Side-chain changes in a minibinder against UPF0102 protein GNIT_0738

The target was UPF0102 protein GNIT_0738 from Alteromonadaceae.

Target sequence: MASLIGHDAEQTAKRYLLEHSLQFLEQNYKAKVGEIDLIMLDEHQLVFVEVKFRSTNSHGCAAEQFTSKKRKKLERTINYYLLQKKLNPHHTNLRIDVVAIDGEQVNWIKNV

Starting binder sequence: MERLAREIFARFMRNNPGASVATFLRFMDRLVDMVEEAGIEDEEEDDMAYAVLDRAMRLWLRAQ

Co-folded model of the target and the binder:
Amino acid sequence: MASLIGHDAEQTAKRYLLEHSLQFLEQNYKAKVGEIDLIMLDEHQLVFVEVKFRSTNSHGCAAEQFTSKKRKKLERTINYYLLQKKLNPHHTNLRIDVVAIDGEQVNWIKNV
Amino acid sequence: MERLAREIFARFMRNNPGASVATFLRFMDRLVDMVEEAGIEDEEEDDMAYAVLDRAMRLWLRAQ
């Protein structure tokens, strides 16, 4: 059940971002160190997207769901991805976004 | 943790001269396996173990 709901949420986020002119590069990147839900391109900037399907985001803020520990794990996985793509993490224009989905409501939080 | 990260990096380089990024990432995968197999229960200690691996990755990147 949860994995099917997570897949639907990721597809919703993907469609939303495509409608807002981002280009799709990859989804469900997995490495030993962690996972990345969506990888998009905003002009020349790589956008690594964390997708959340939590209908109880009463604050409209991803801070409580995006702890320092979760961020460090995501950053580690991003570095792994960049190295596999032969990109230097110190010289790659990138950001991390969160897309929170509550039913059909999409809250896109840029550059978290 | 800096000393440990430097030791890990130095040992890798001695054993794998001219290693590709693929070889290095495979080595990093083995280190992750070791950390997970250790079963570290203390959250701060677990975070430190991964911080060491992160620093070793940064050291490798600088050497490229």

Every structure and outcome described here was predicted by a model, and none was measured in an experiment.

1. Val21Asn ranked far higher than the starting design and became the reference, the best design so far and the basis for the next trial. On binder helix 2, Val21 had rested against target Leu83. Asn kept that contact and added a hydrogen bond to the leucine's backbone, suggesting that this site suited a small polar side chain.

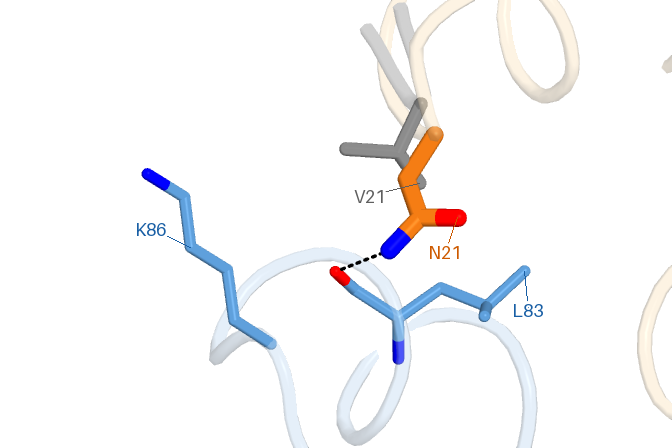
Val21Asn beside target Leu83 and Lys86, with the old side chain in gray, the new one in orange and target residues in blue. Each close-up shows one of several predicted models, with close polar atoms joined by dashes; the text follows the consensus of the predictions, so the two can differ.

2. Asp46Ala+Asp47Glu+Trp60Ile, all on helix 3, sent computed binding sharply down and was discarded. Asp47 had formed a salt bridge with target Lys69, whereas the longer Glu only grazed target Lys69 and Lys72. Ile60 lost the tryptophan's packing against target Leu83, and position 46 had no stable contact in either form. Either loss could have contributed, and new contacts elsewhere did not compensate.

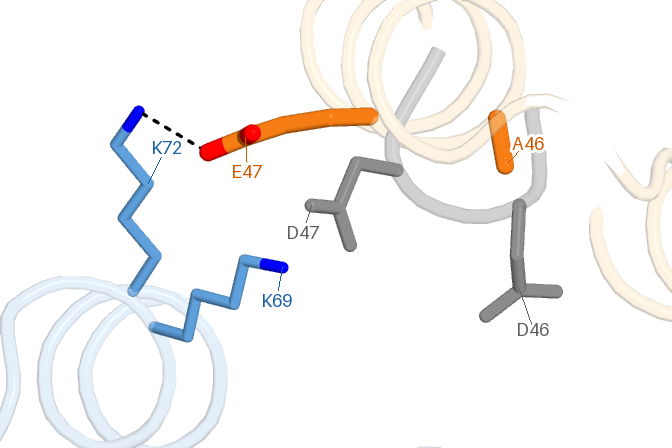
Asp47Glu and Asp46Ala with target Lys69 and Lys72.

3. Val32Asp was predicted to be strongly deleterious, so the reference stood. Val32, on helix 2, had packed against target Lys32, but the variant could not be placed reliably on the target. Although a nearby lysine might seem to invite an acid, the cost of stripping water from a carboxylate may have outweighed any attraction.

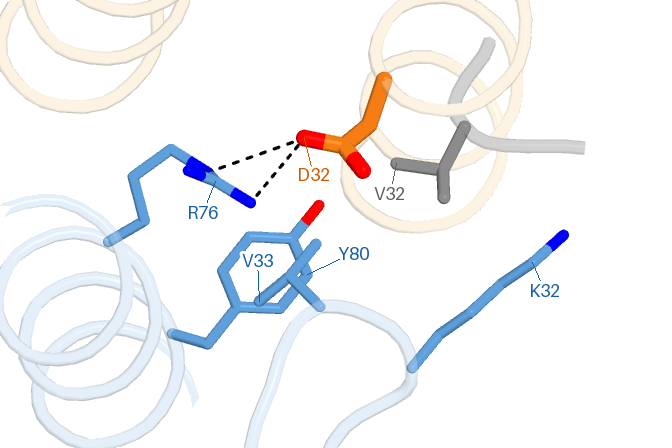
Val32Asp among target Lys32, Val33, Arg76 and Tyr80.

4. Met28Arg+Glu43Asp+Arg62Tyr ranked far lower and was dropped. Glu43 had paired with target Lys69, while Met28 and Arg62 had only brushed target Tyr80 and His90, respectively. An arginine at position 28 might have been unwelcome near this basic surface, but without a dependable model of the complex the cause remained open.

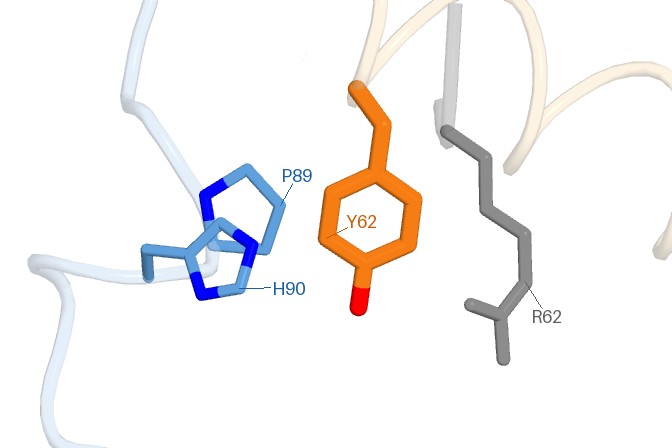
Arg62Tyr near target Pro89 and His90.

5. With Tyr50Arg+Asp54Leu, computed binding went down steeply, and neither mutation was kept. Both original helix 3 residues had lain against target Arg76, with Asp54 also forming a salt bridge to it. The replacements still touched that arginine, but Leu54 could not balance its charge and Arg50 brought another positive charge close. The penalty was probably electrostatic.

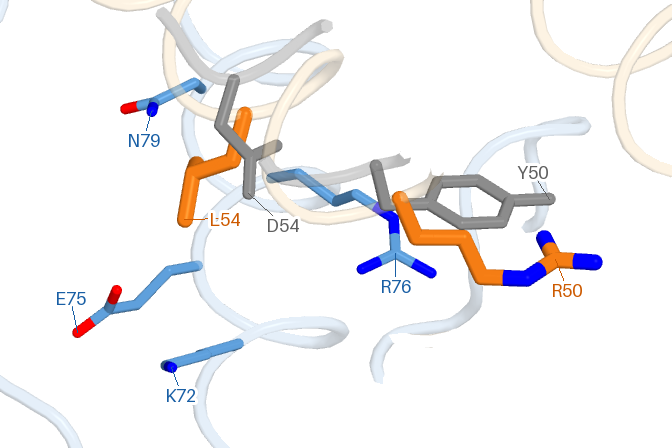
Asp54Leu and Tyr50Arg with target Lys72, Glu75, Arg76 and Asn79.

6. Asn21Thr+Phe24Val+Met28Glu was predicted to be highly deleterious and was set aside. In the reference, Asn21 and Phe24 both met target Leu83, and Met28 skimmed target Tyr80. The variant had no trustworthy binding geometry. A lost aromatic ring, an added charge and two β-branched residues in a helix were all plausible causes.

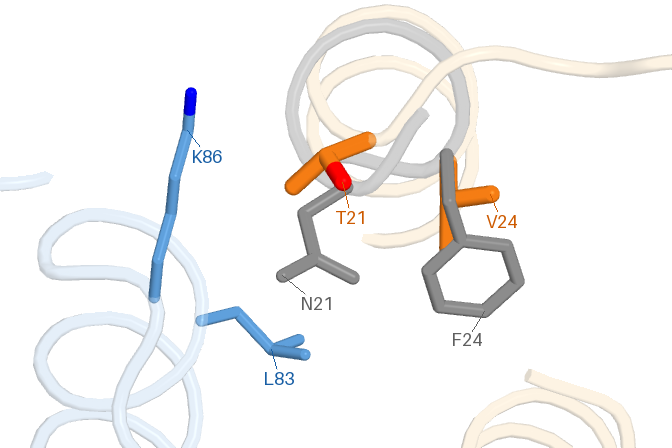
Asn21Thr and Phe24Val beside target Leu83 and Lys86.

7. Asn21Asp+Phe24Leu+Met57Leu ranked much lower, leaving the reference unchanged. All three original residues had contacted target Leu83, and Met57 had also reached target Asn79 and Tyr80. The variant's position was uncertain, but reshaping so much of the surface around one leucine may have spoiled the fit.

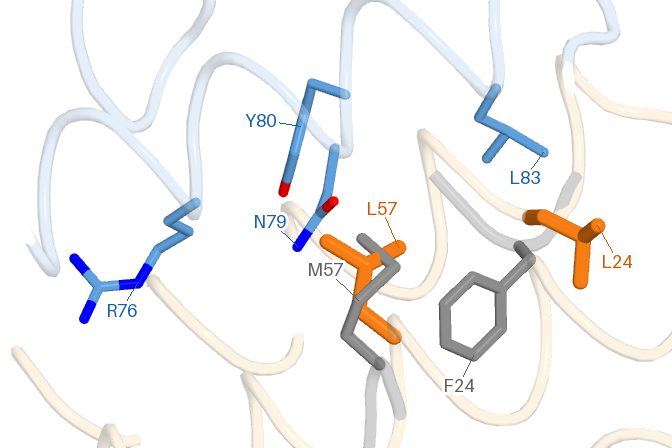
Met57Leu and Phe24Leu with target Arg76, Asn79, Tyr80 and Leu83.

8. Asp33Glu+Trp60Phe brought computed binding down and was not retained. Glu33 still lay against target Lys32 but lacked the salt bridge made by Asp. Phe60 still met target Leu83, though with a smaller ring system than Trp. This trial alone could not show which conservative replacement mattered.

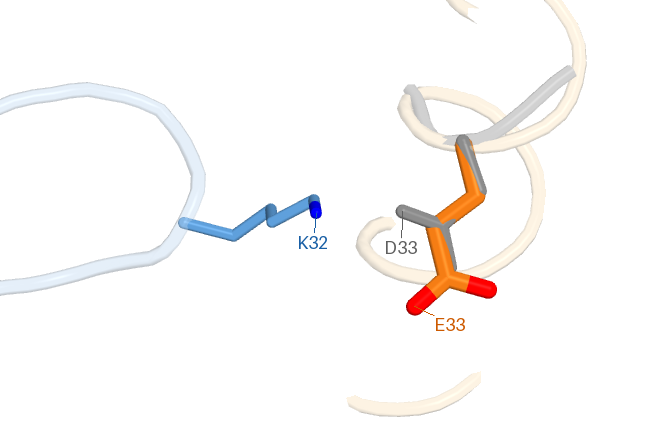
Asp33Glu beside target Lys32.

9. Glu45Val+Leu61Phe+Arg62Glu was predicted to be beneficial and became the reference. Near the end of helix 3, Phe61 preserved the leucine's contacts with target Asn79, Leu83 and Pro89, adding packing and a backbone hydrogen bond with target Asn88. Glu62 settled against target His90, which Arg had scarcely reached, while position 45 had no lasting contact before or after. Closer engagement of this target loop may explain the gain, which came even as binder Trp60 lost touch with target Leu83.

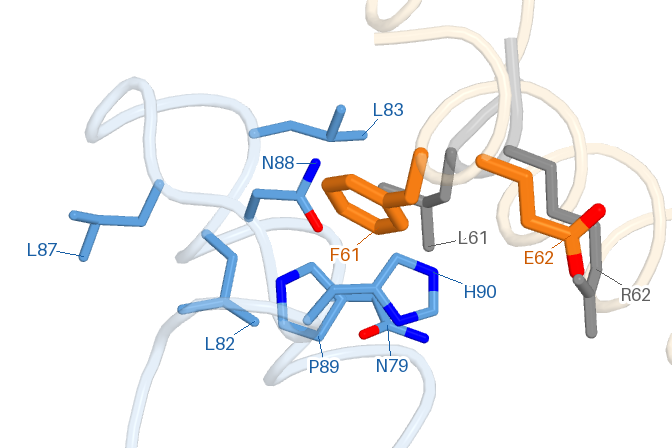
Leu61Phe and Arg62Glu with target Asn79, Leu83, Asn88, Pro89 and His90.

10. Leu25Trp+Val32Tyr ranked lower than the new reference and was discarded. On helix 2, Leu25 had spanned target Tyr80, Leu83 and Gln84, of which Trp retained only Tyr80. Tyr32 kept the valine's contact with target Val33 but traded target Lys32 for Arg76 and Tyr80. The two bulky rings may have shifted how the helix sat.

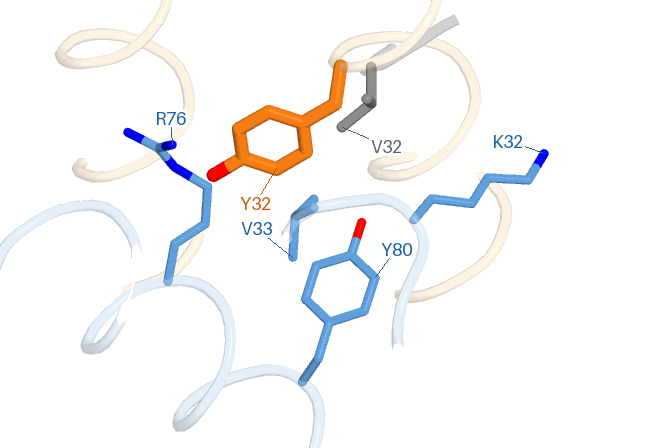
Val32Tyr among target Lys32, Val33, Arg76 and Tyr80.

11. Asn21Asp+Glu43Ala was predicted to be roughly neutral, and the reference was retained. Asp21 stayed against target Leu83 without the backbone hydrogen bond, and Ala43 gave up the salt bridge to target Lys69. Unless opposing effects cancelled, neither bond was essential. The advantage of Asn over Val in trial 1 may therefore have owed more to polarity or shape than to its hydrogen bond.

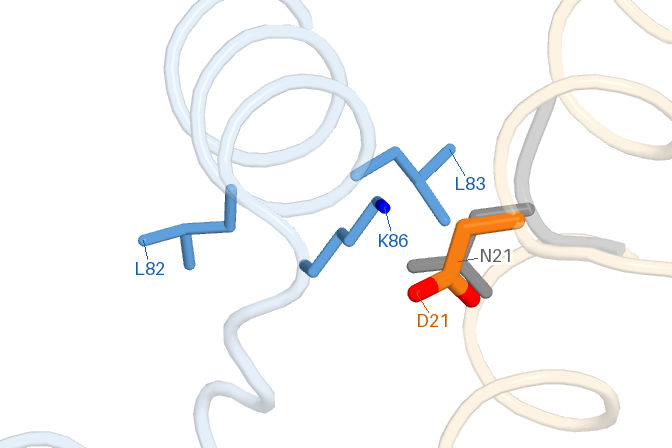
Asn21Asp beside target Leu82, Leu83 and Lys86.

12. With Leu25Phe, computed binding went down, so Leu stayed. Phe reached the same target residues, Tyr80, Leu83 and Gln84, but farther along the helix binder Val32 lost contact with target Lys32. Together with trial 10, this suggested that an aromatic ring fitted here less well than the smaller leucine.

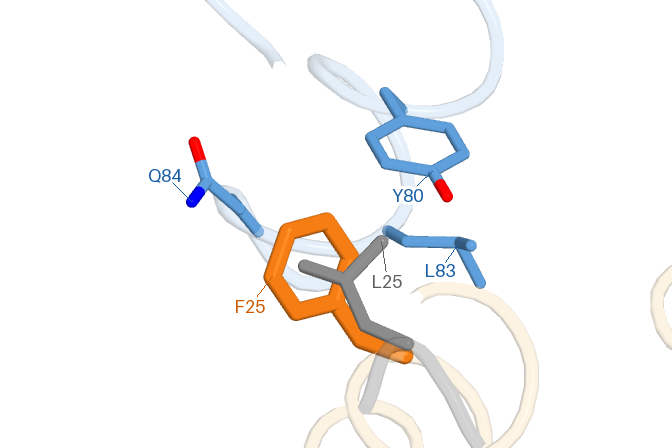
Leu25Phe with target Tyr80, Leu83 and Gln84.

13. Phe24Gln+Leu25Ser+Phe61Val ranked far lower and was not carried forward. All three original side chains had packed around target Leu83, with Phe61 also covering target Asn88 and Pro89. No convincing complex emerged for the variant, probably because polar or smaller replacements removed too much hydrophobic surface at once.

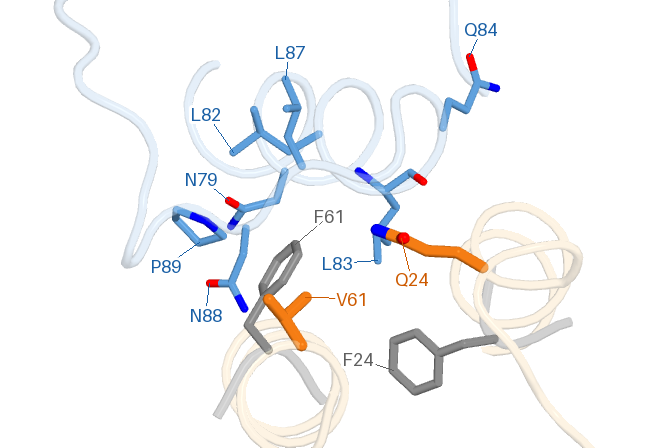
Phe61Val and Phe24Gln, laid onto the reference's pose, with target Asn79, Leu83, Gln84, Asn88 and Pro89.

14. Phe61Met left computed binding about level, and Phe remained in the reference. Met kept the contacts with target Asn79, Leu83 and Pro89 while exchanging target Asn88 for Leu82. A flexible hydrophobic chain could apparently stand in for the ring.

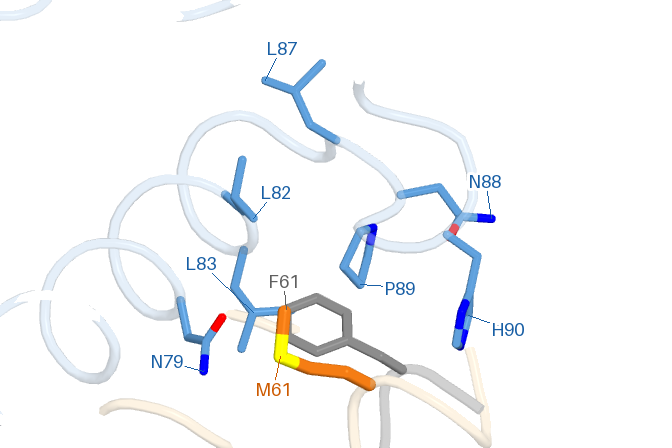
Phe61Met with target Asn79, Leu82, Leu83, Asn88 and Pro89.

15. Asp33Leu ranked about the same as the reference and was not adopted. Leu made only glancing contact with target Lys32, where Asp had provided both packing and a salt bridge. That bridge thus appeared dispensable, which pointed tentatively to Trp60Phe as the costlier mutation in trial 8.

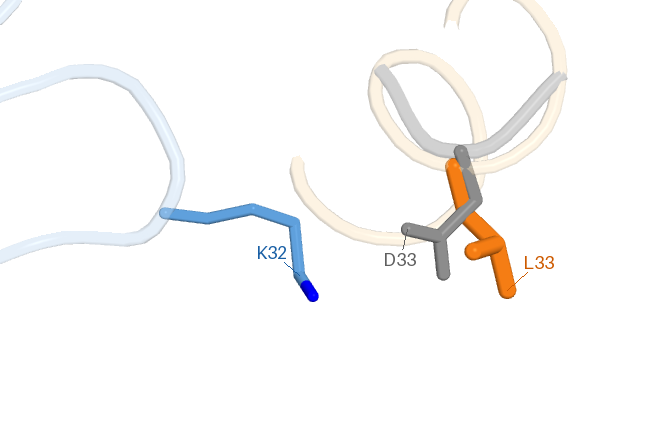
Asp33Leu beside target Lys32.

16. With Arg58Glu+Phe61Ile, computed binding went up, and the variant became the reference. Arg58, on helix 3, had lacked a steady partner, whereas Glu formed a hydrogen bond to target His90. Ile61 left target Asn79, Leu83 and Asn88 and rested on Pro89 and His90, while binder Trp60 replaced Phe24 against target Leu83. Better engagement of the histidine, or less positive charge facing a basic target, may have helped, but the two mutations were not tested separately.

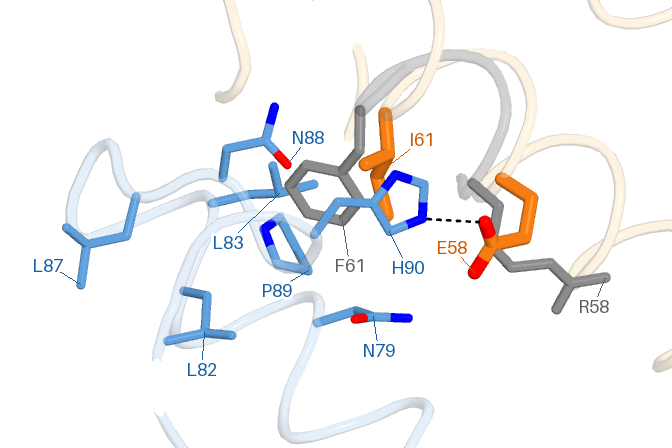
Phe61Ile and Arg58Glu with target Asn79, Leu83, Asn88, Pro89 and His90.

The best design overall was that of trial 16. It carried Val21Asn+Glu45Val+Arg58Glu+Leu61Ile+Arg62Glu relative to the start, ranked far higher than the start, and had a confidently predicted interface.

Final binder sequence: MERLAREIFARFMRNNPGASNATFLRFMDRLVDMVEEAGIEDEEVDDMAYAVLDRAMELWIEAQ

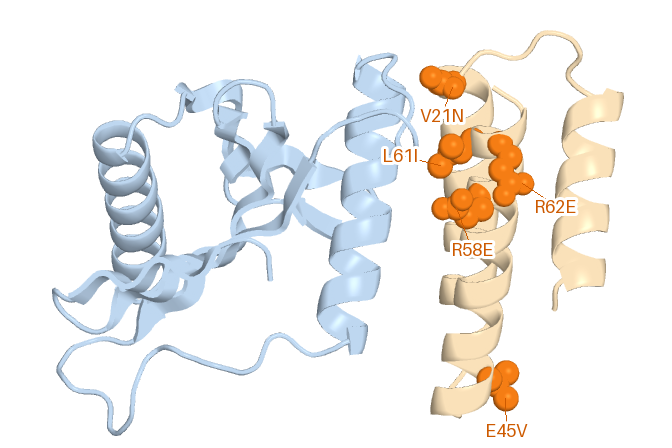
The whole final complex, with the target in pale blue, the binder in pale orange and side chains that differ from the start as orange spheres.

The predictions favored a binder that covered target Tyr80 and Leu83 with hydrophobic side chains, supplied by Leu25, Met57 and Trp60. Beside this patch, binder position 21 preferred Asn to Val, the only gain traced to a single mutation, and Asp appeared tolerable in one combination. At binder position 32, a compact, nonpolar Val suited target Lys32.

Around that center, the favored designs presented acids to basic target residues: binder Asp47 to Lys69, and binder Asp54, flanked by Tyr50, to Arg76. The target's Pro89 and His90 loop was best matched by a hydrophobic residue at binder position 61 with Glu58 nearby. These preferences rested mostly on combined mutations, and the salt bridges from binder Asp33 and Glu43 seemed optional.

The predictions argued against Asp at binder position 32 and aromatic rings at 25. They also disfavored combinations that put positive charge in place of negative near target Arg76, or that trimmed several of the side chains surrounding target Leu83.